Substitutions in a minibinder against ferrous iron transport protein A

The starting design is a 94-residue minibinder: GKSAIEKFLEAYEKGEKVYLIIDAINGVFMVELSSEPEEASTKLEDIAKDPKYKKDFKSALKLLKNHLIKEYPEYKEKLEEIFSKIEKKLEELQ

Its target is ferrous iron transport protein A from Coriobacteriales: MRPNSMSSHSAANLPLMMVSEGDAVVVSRICGSKELRQHMAAMGFVEGAEVRVVSHVNGDCIVKVKGATFALNRQMTSHILVN

All structures and binding outcomes here are computed predictions, not laboratory measurements.

The binder's second strand runs alongside the target, with F29 and V31 making backbone hydrogen bonds to target N73 and A71. Binder I25, V28 and M30 cover a largely hydrophobic patch that includes target L36, M43, F70, L72 and M76. On the binder's third helix, L63, L64 and H67 gather around target I62.

In round 1, what is the predicted consequence of D to L at position 23, N to M at position 26 and A to L at position 40? Reduced binding, so the start remains the working design. Strand residue D23 grazes target H39 and M43, loop residue N26 grazes target Q75, and A40 has no lasting contact. The variant cannot be placed reliably, and no single substitution can be blamed.

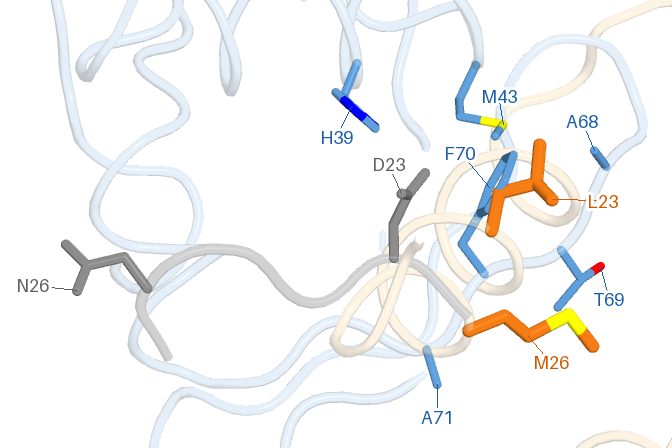
Substitutions to L23 and M26 overlaid on the earlier pose near target H39, M43 and F70, with old side chains gray, new ones orange and target residues blue. Dashes in these pictures mark polar contacts in a single prediction; the text follows the consensus of the predictions, so the two can differ.

Is binding predicted to be better with E to Y at position 38? Yes, better, and the substitution is kept. The loop glutamate only brushes target M43, whereas tyrosine rests against it, plausibly because an aromatic ring suits methionine. Binder A4 also gains contacts with target G67 and A68, and binder M30 with target M76.

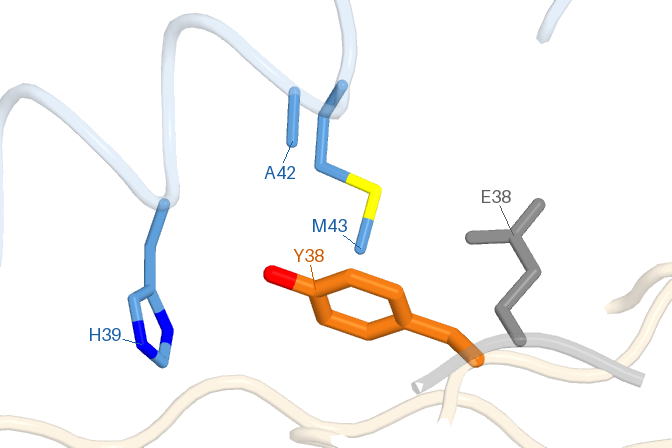
E to Y at position 38, with target H39, A42 and M43.

Would S to N at position 3, V to F at position 31 and D to V at position 56 be expected to raise or lower binding? Lower it, most likely. In the working design, V31 pairs with target A71, while S3 and D56 skim target G67 and N73. The variant's placement is uncertain, leaving the cause unresolved.

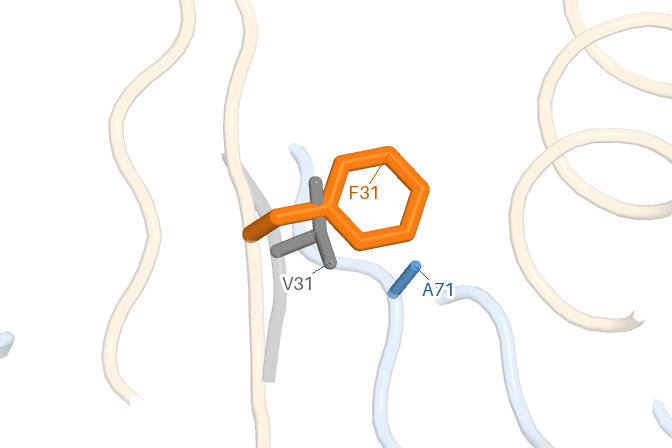
V to F at position 31, with target A71.

What is the modelled effect of F to L at position 29, E to L at position 32 and Y to E at position 38? Strongly negative. The original residues touch target N73, F70 and M43, respectively, and no dependable pose emerges afterward. Giving up the tyrosine probably contributes, but this round cannot separate the three.

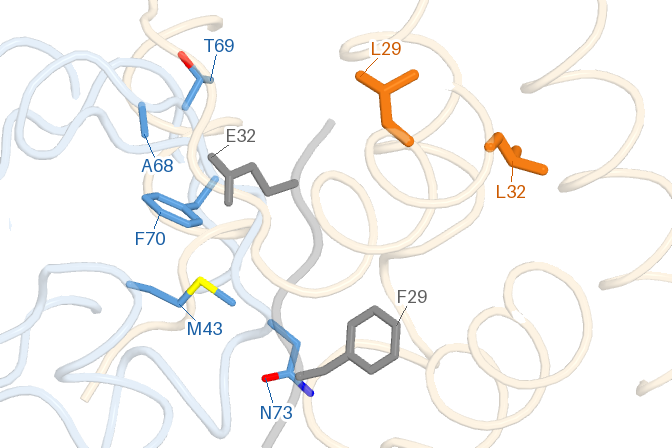
Substitutions to L29 and L32 overlaid on the earlier pose, near target M43, F70 and N73.

Is it true that F to L at position 29 alone leaves predicted binding about equal? False; it is far better, and leucine joins the working design. This strand position keeps its hydrogen bonds and packing with target N73. Binder D56 now meets N73 too, and binder L63 reaches target S55, while binder I25 loses target L36. The smaller hydrophobic side chain may let the binder settle more comfortably, and the previous loss now points to the accompanying substitutions.

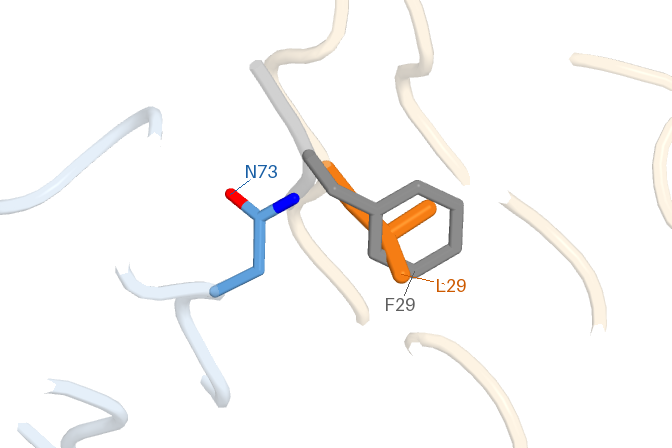
F to L at position 29, with target N73.

With L to E at position 29, V to F at position 31 and L to M at position 64, is modelled binding tightened or loosened? Greatly loosened, by the look of it. The strand's hydrogen bonds survive, F31 adds packing with target A71, and M64 extends to target T69, F70 and A71, though binder D56 leaves target N73. A partly buried charge at position 29 or crowding at 31 could outweigh the added contacts.

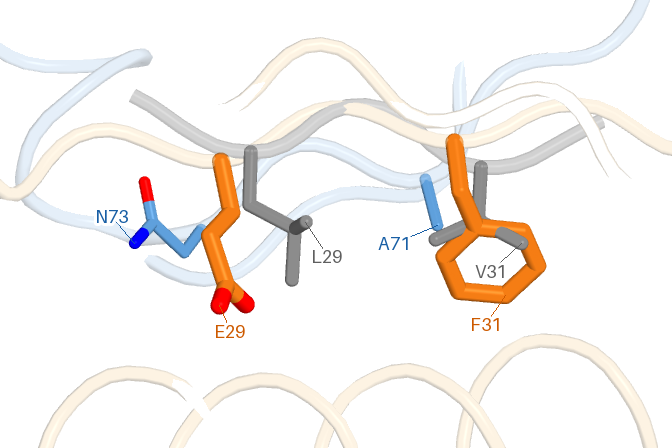
Substitutions to E29 and F31, with target A71 and N73.

What does Y to H at position 72 do to predicted binding? It leaves it essentially unaltered, and tyrosine stays. Neither side chain makes steady contact with the target from this binder loop, which probably explains the indifference.

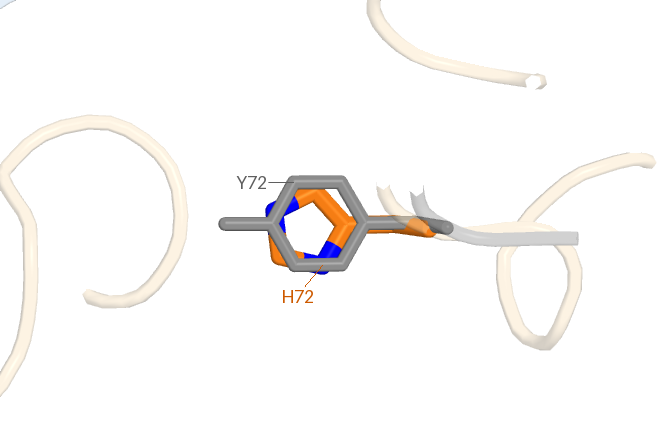
Y to H at position 72, with no target residue near enough to show.

Does the binder do better in the model with L to D at position 29? No, far worse. Leucine lies against target N73 at the strand pairing, while the aspartate variant has no reliable placement. Aspartate is generally a poor strand former, and shielding its charge from water may be costly here.

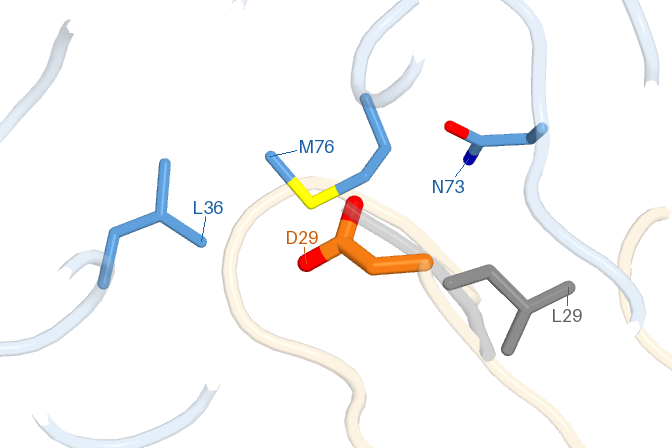
L to D at position 29, with target L36, N73 and M76.

Relative to the working design, would A to P at position 4 be expected to raise or lower binding? Probably neither, so alanine stays. In the binder's first helix, A4 makes a backbone hydrogen bond to target G67 and touches A68. Proline, which lacks a backbone amide hydrogen, loses the bond but nestles against both residues, perhaps compensating.

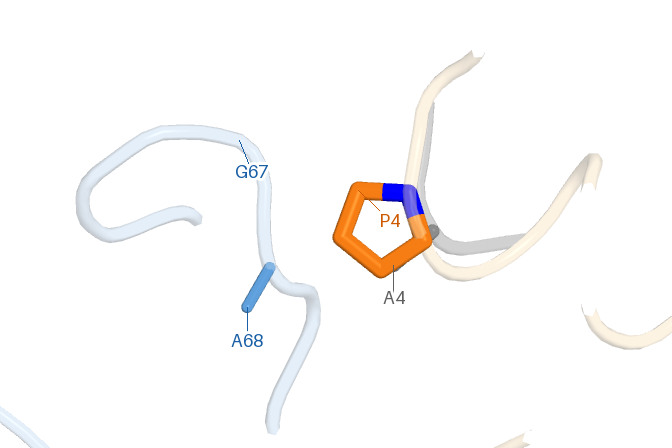
A to P at position 4, with target G67 and A68.

What is the computed effect of V to I at position 28? Neutral. From the second strand, valine already contacts target L36, Q75 and M76. Isoleucine also reaches target M40, but its extra carbon apparently adds little, and it is not adopted.

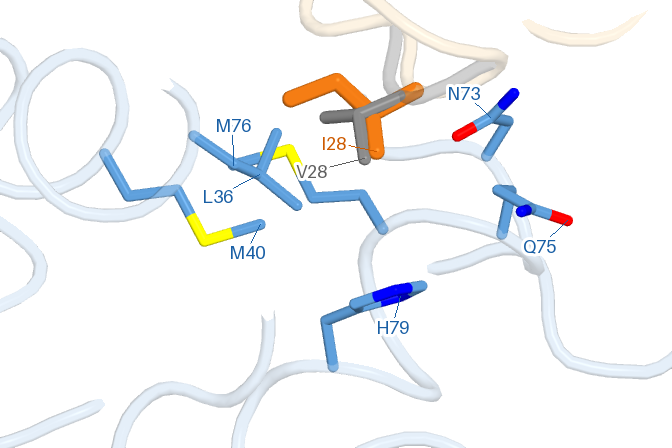
V to I at position 28, with target L36, M40, Q75 and M76.

Is it true that L to M at position 64 alone is predicted to match the working design? True, roughly, and leucine is retained. Both side chains touch target I62, and methionine adds target T69, F70 and A71, perhaps at a cost in flexibility. This suggests that the loss in round 6 arises from E29, F31 or the combination.

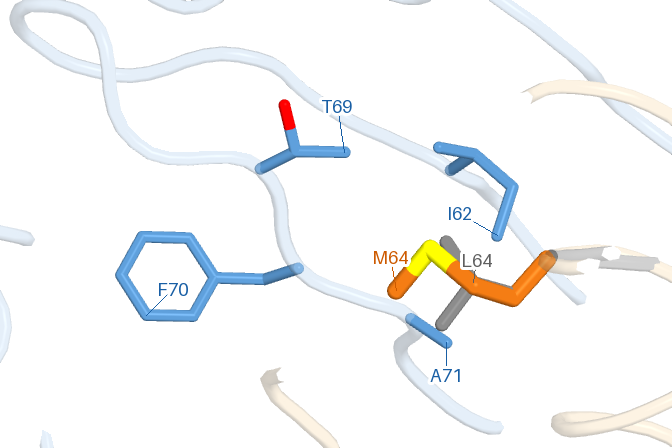
L to M at position 64, with target I62, T69, F70 and A71.

With L to K at position 29, is predicted binding tightened or loosened? Loosened sharply, it appears. Leucine's fit against target N73 gives way to an uncertain pose. Since a positive charge fails as the negative ones do, the position probably needs a nonpolar side chain.

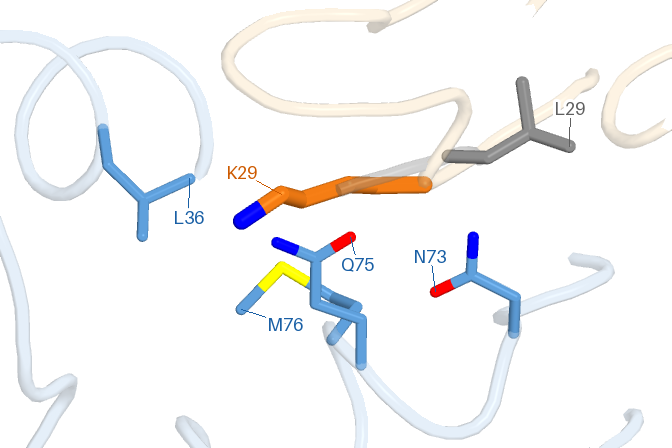
L to K at position 29, with target L36, N73, Q75 and M76.

What is the expected consequence of G to L at position 27? Much reduced binding. The glycine, in the loop before the second strand, hydrogen-bonds to target N73 through its backbone, and the leucine variant finds no convincing position. The turn may need a backbone shape peculiar to glycine, or lack room for a side chain.

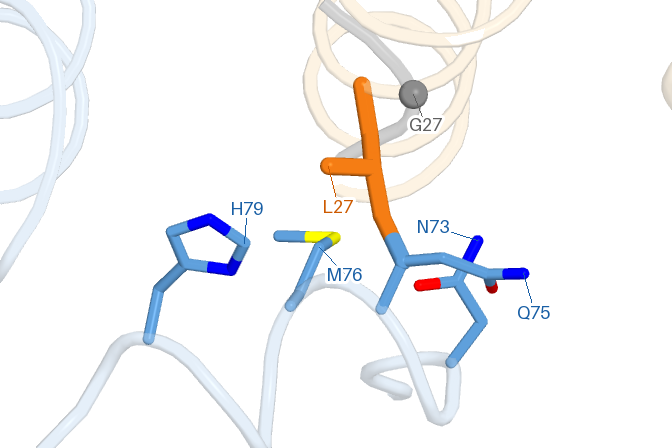
G to L at position 27, with target N73, Q75, M76 and H79.

Is modelled binding better with D to I at position 23, V to M at position 28 and A to K at position 40? Yes, better, and all three are carried forward. In the working design D23 hydrogen-bonds to target H39; I23 packs against that ring instead, as does K40, where alanine made no stable contact. M28 keeps target L36, Q75 and M76 and adds H79. Binder Y38 gains packing and a hydrogen bond with H39, and binder I25 regains target L36. Enclosing H39 and reaching H79 may both help, but the credit belongs to the set.

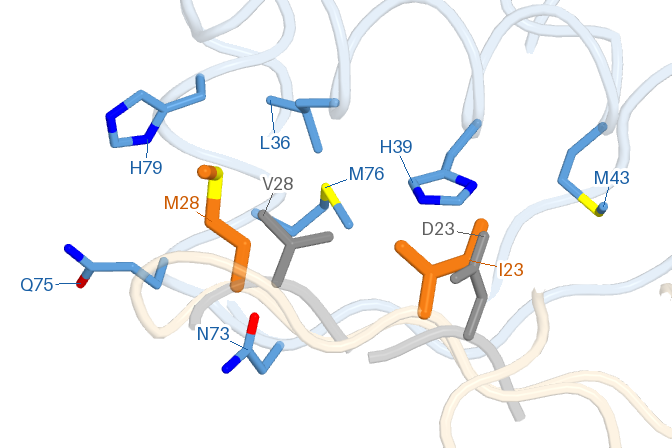
Substitutions to M28 and I23, with target L36, H39, M76 and H79.

Would A to S at position 4 be expected to raise or lower binding? Likely neither, and alanine remains. Serine preserves the backbone bond to target G67 and the contact with target A68, so its hydroxyl seems to offer nothing extra.

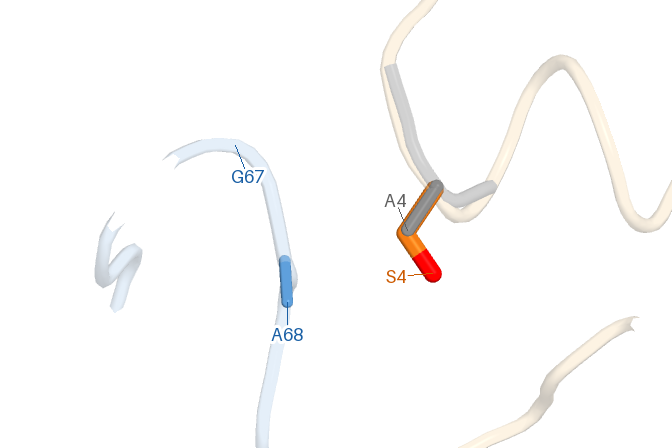
A to S at position 4, with target G67 and A68.

What is the predicted effect of E to S at position 71? Neutral. The third helix loses its salt bridge to target K64, and serine makes no replacement contact. Such bridges often contribute little when water competes for the charges, as it may here. Glutamate stays.

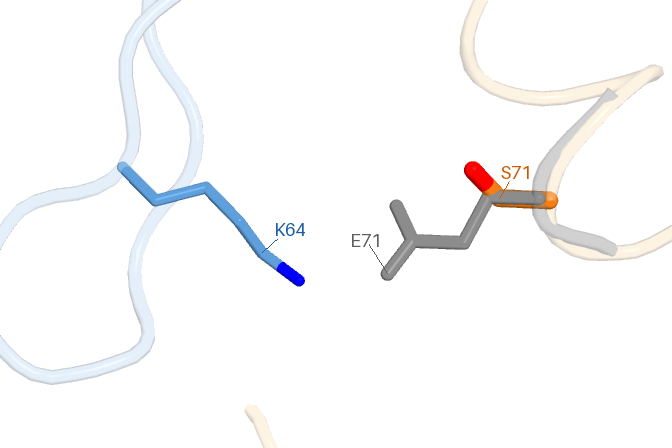
E to S at position 71, with target K64.

Is it true that H to E at position 67 leaves computed binding about equal? True, so histidine is kept. Both residues lean from the third helix onto target V54 and I62, suggesting that glutamate's carbon stem can stand in for the ring. Binder L63 loses contact with target C61 at no evident cost.

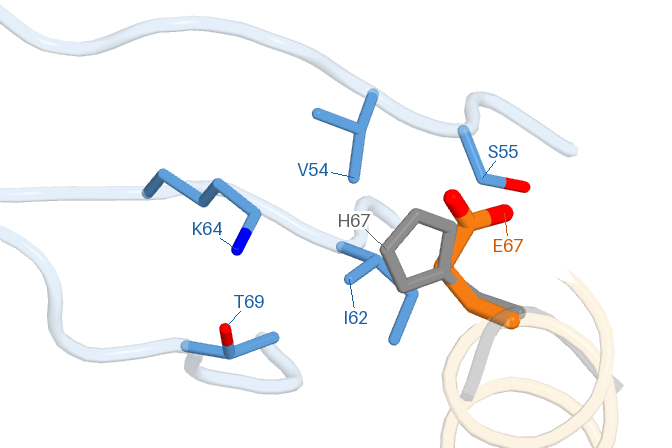
H to E at position 67, with target V54, I62 and K64.

The best design overall, predicted to bind far better than the start, carries I23, M28, L29, Y38 and K40: GKSAIEKFLEAYEKGEKVYLIIIAINGMLMVELSSEPYEKSTKLEDIAKDPKYKKDFKSALKLLKNHLIKEYPEYKEKLEEIFSKIEKKLEELQ

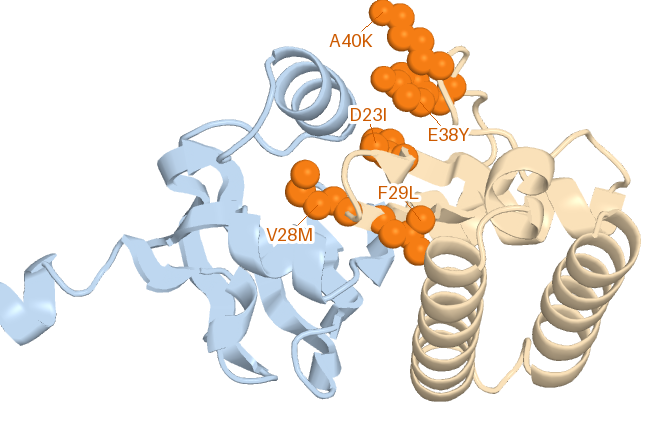
The final complex, with the target pale blue, the binder pale orange and side chains that differ from the start as orange spheres.

Against this target, the predictions favor a binder strand that pairs with target A71 and N73 through positions 31 and 29, preceded by glycine at 27. Leucine is the best residue tried at 29. Hydrophobic side chains at binder positions 25, 28 and 30 cover target L36, M43, F70 and M76, while leucines at 63 and 64 meet target I62. Tyrosine at 38 suits target M43, and I23, M28 and K40 are favored as a group that engages target H39 and H79.

The predictions argue most clearly against a charge at binder position 29 or a bulky residue such as leucine at 27. Phenylalanine at 31 appears only in losing combinations and is never tested alone. Binder positions 4, 64, 67, 71 and 72 tolerate the single substitutions tried without benefiting, and extra contacts alone do not ensure better predicted binding.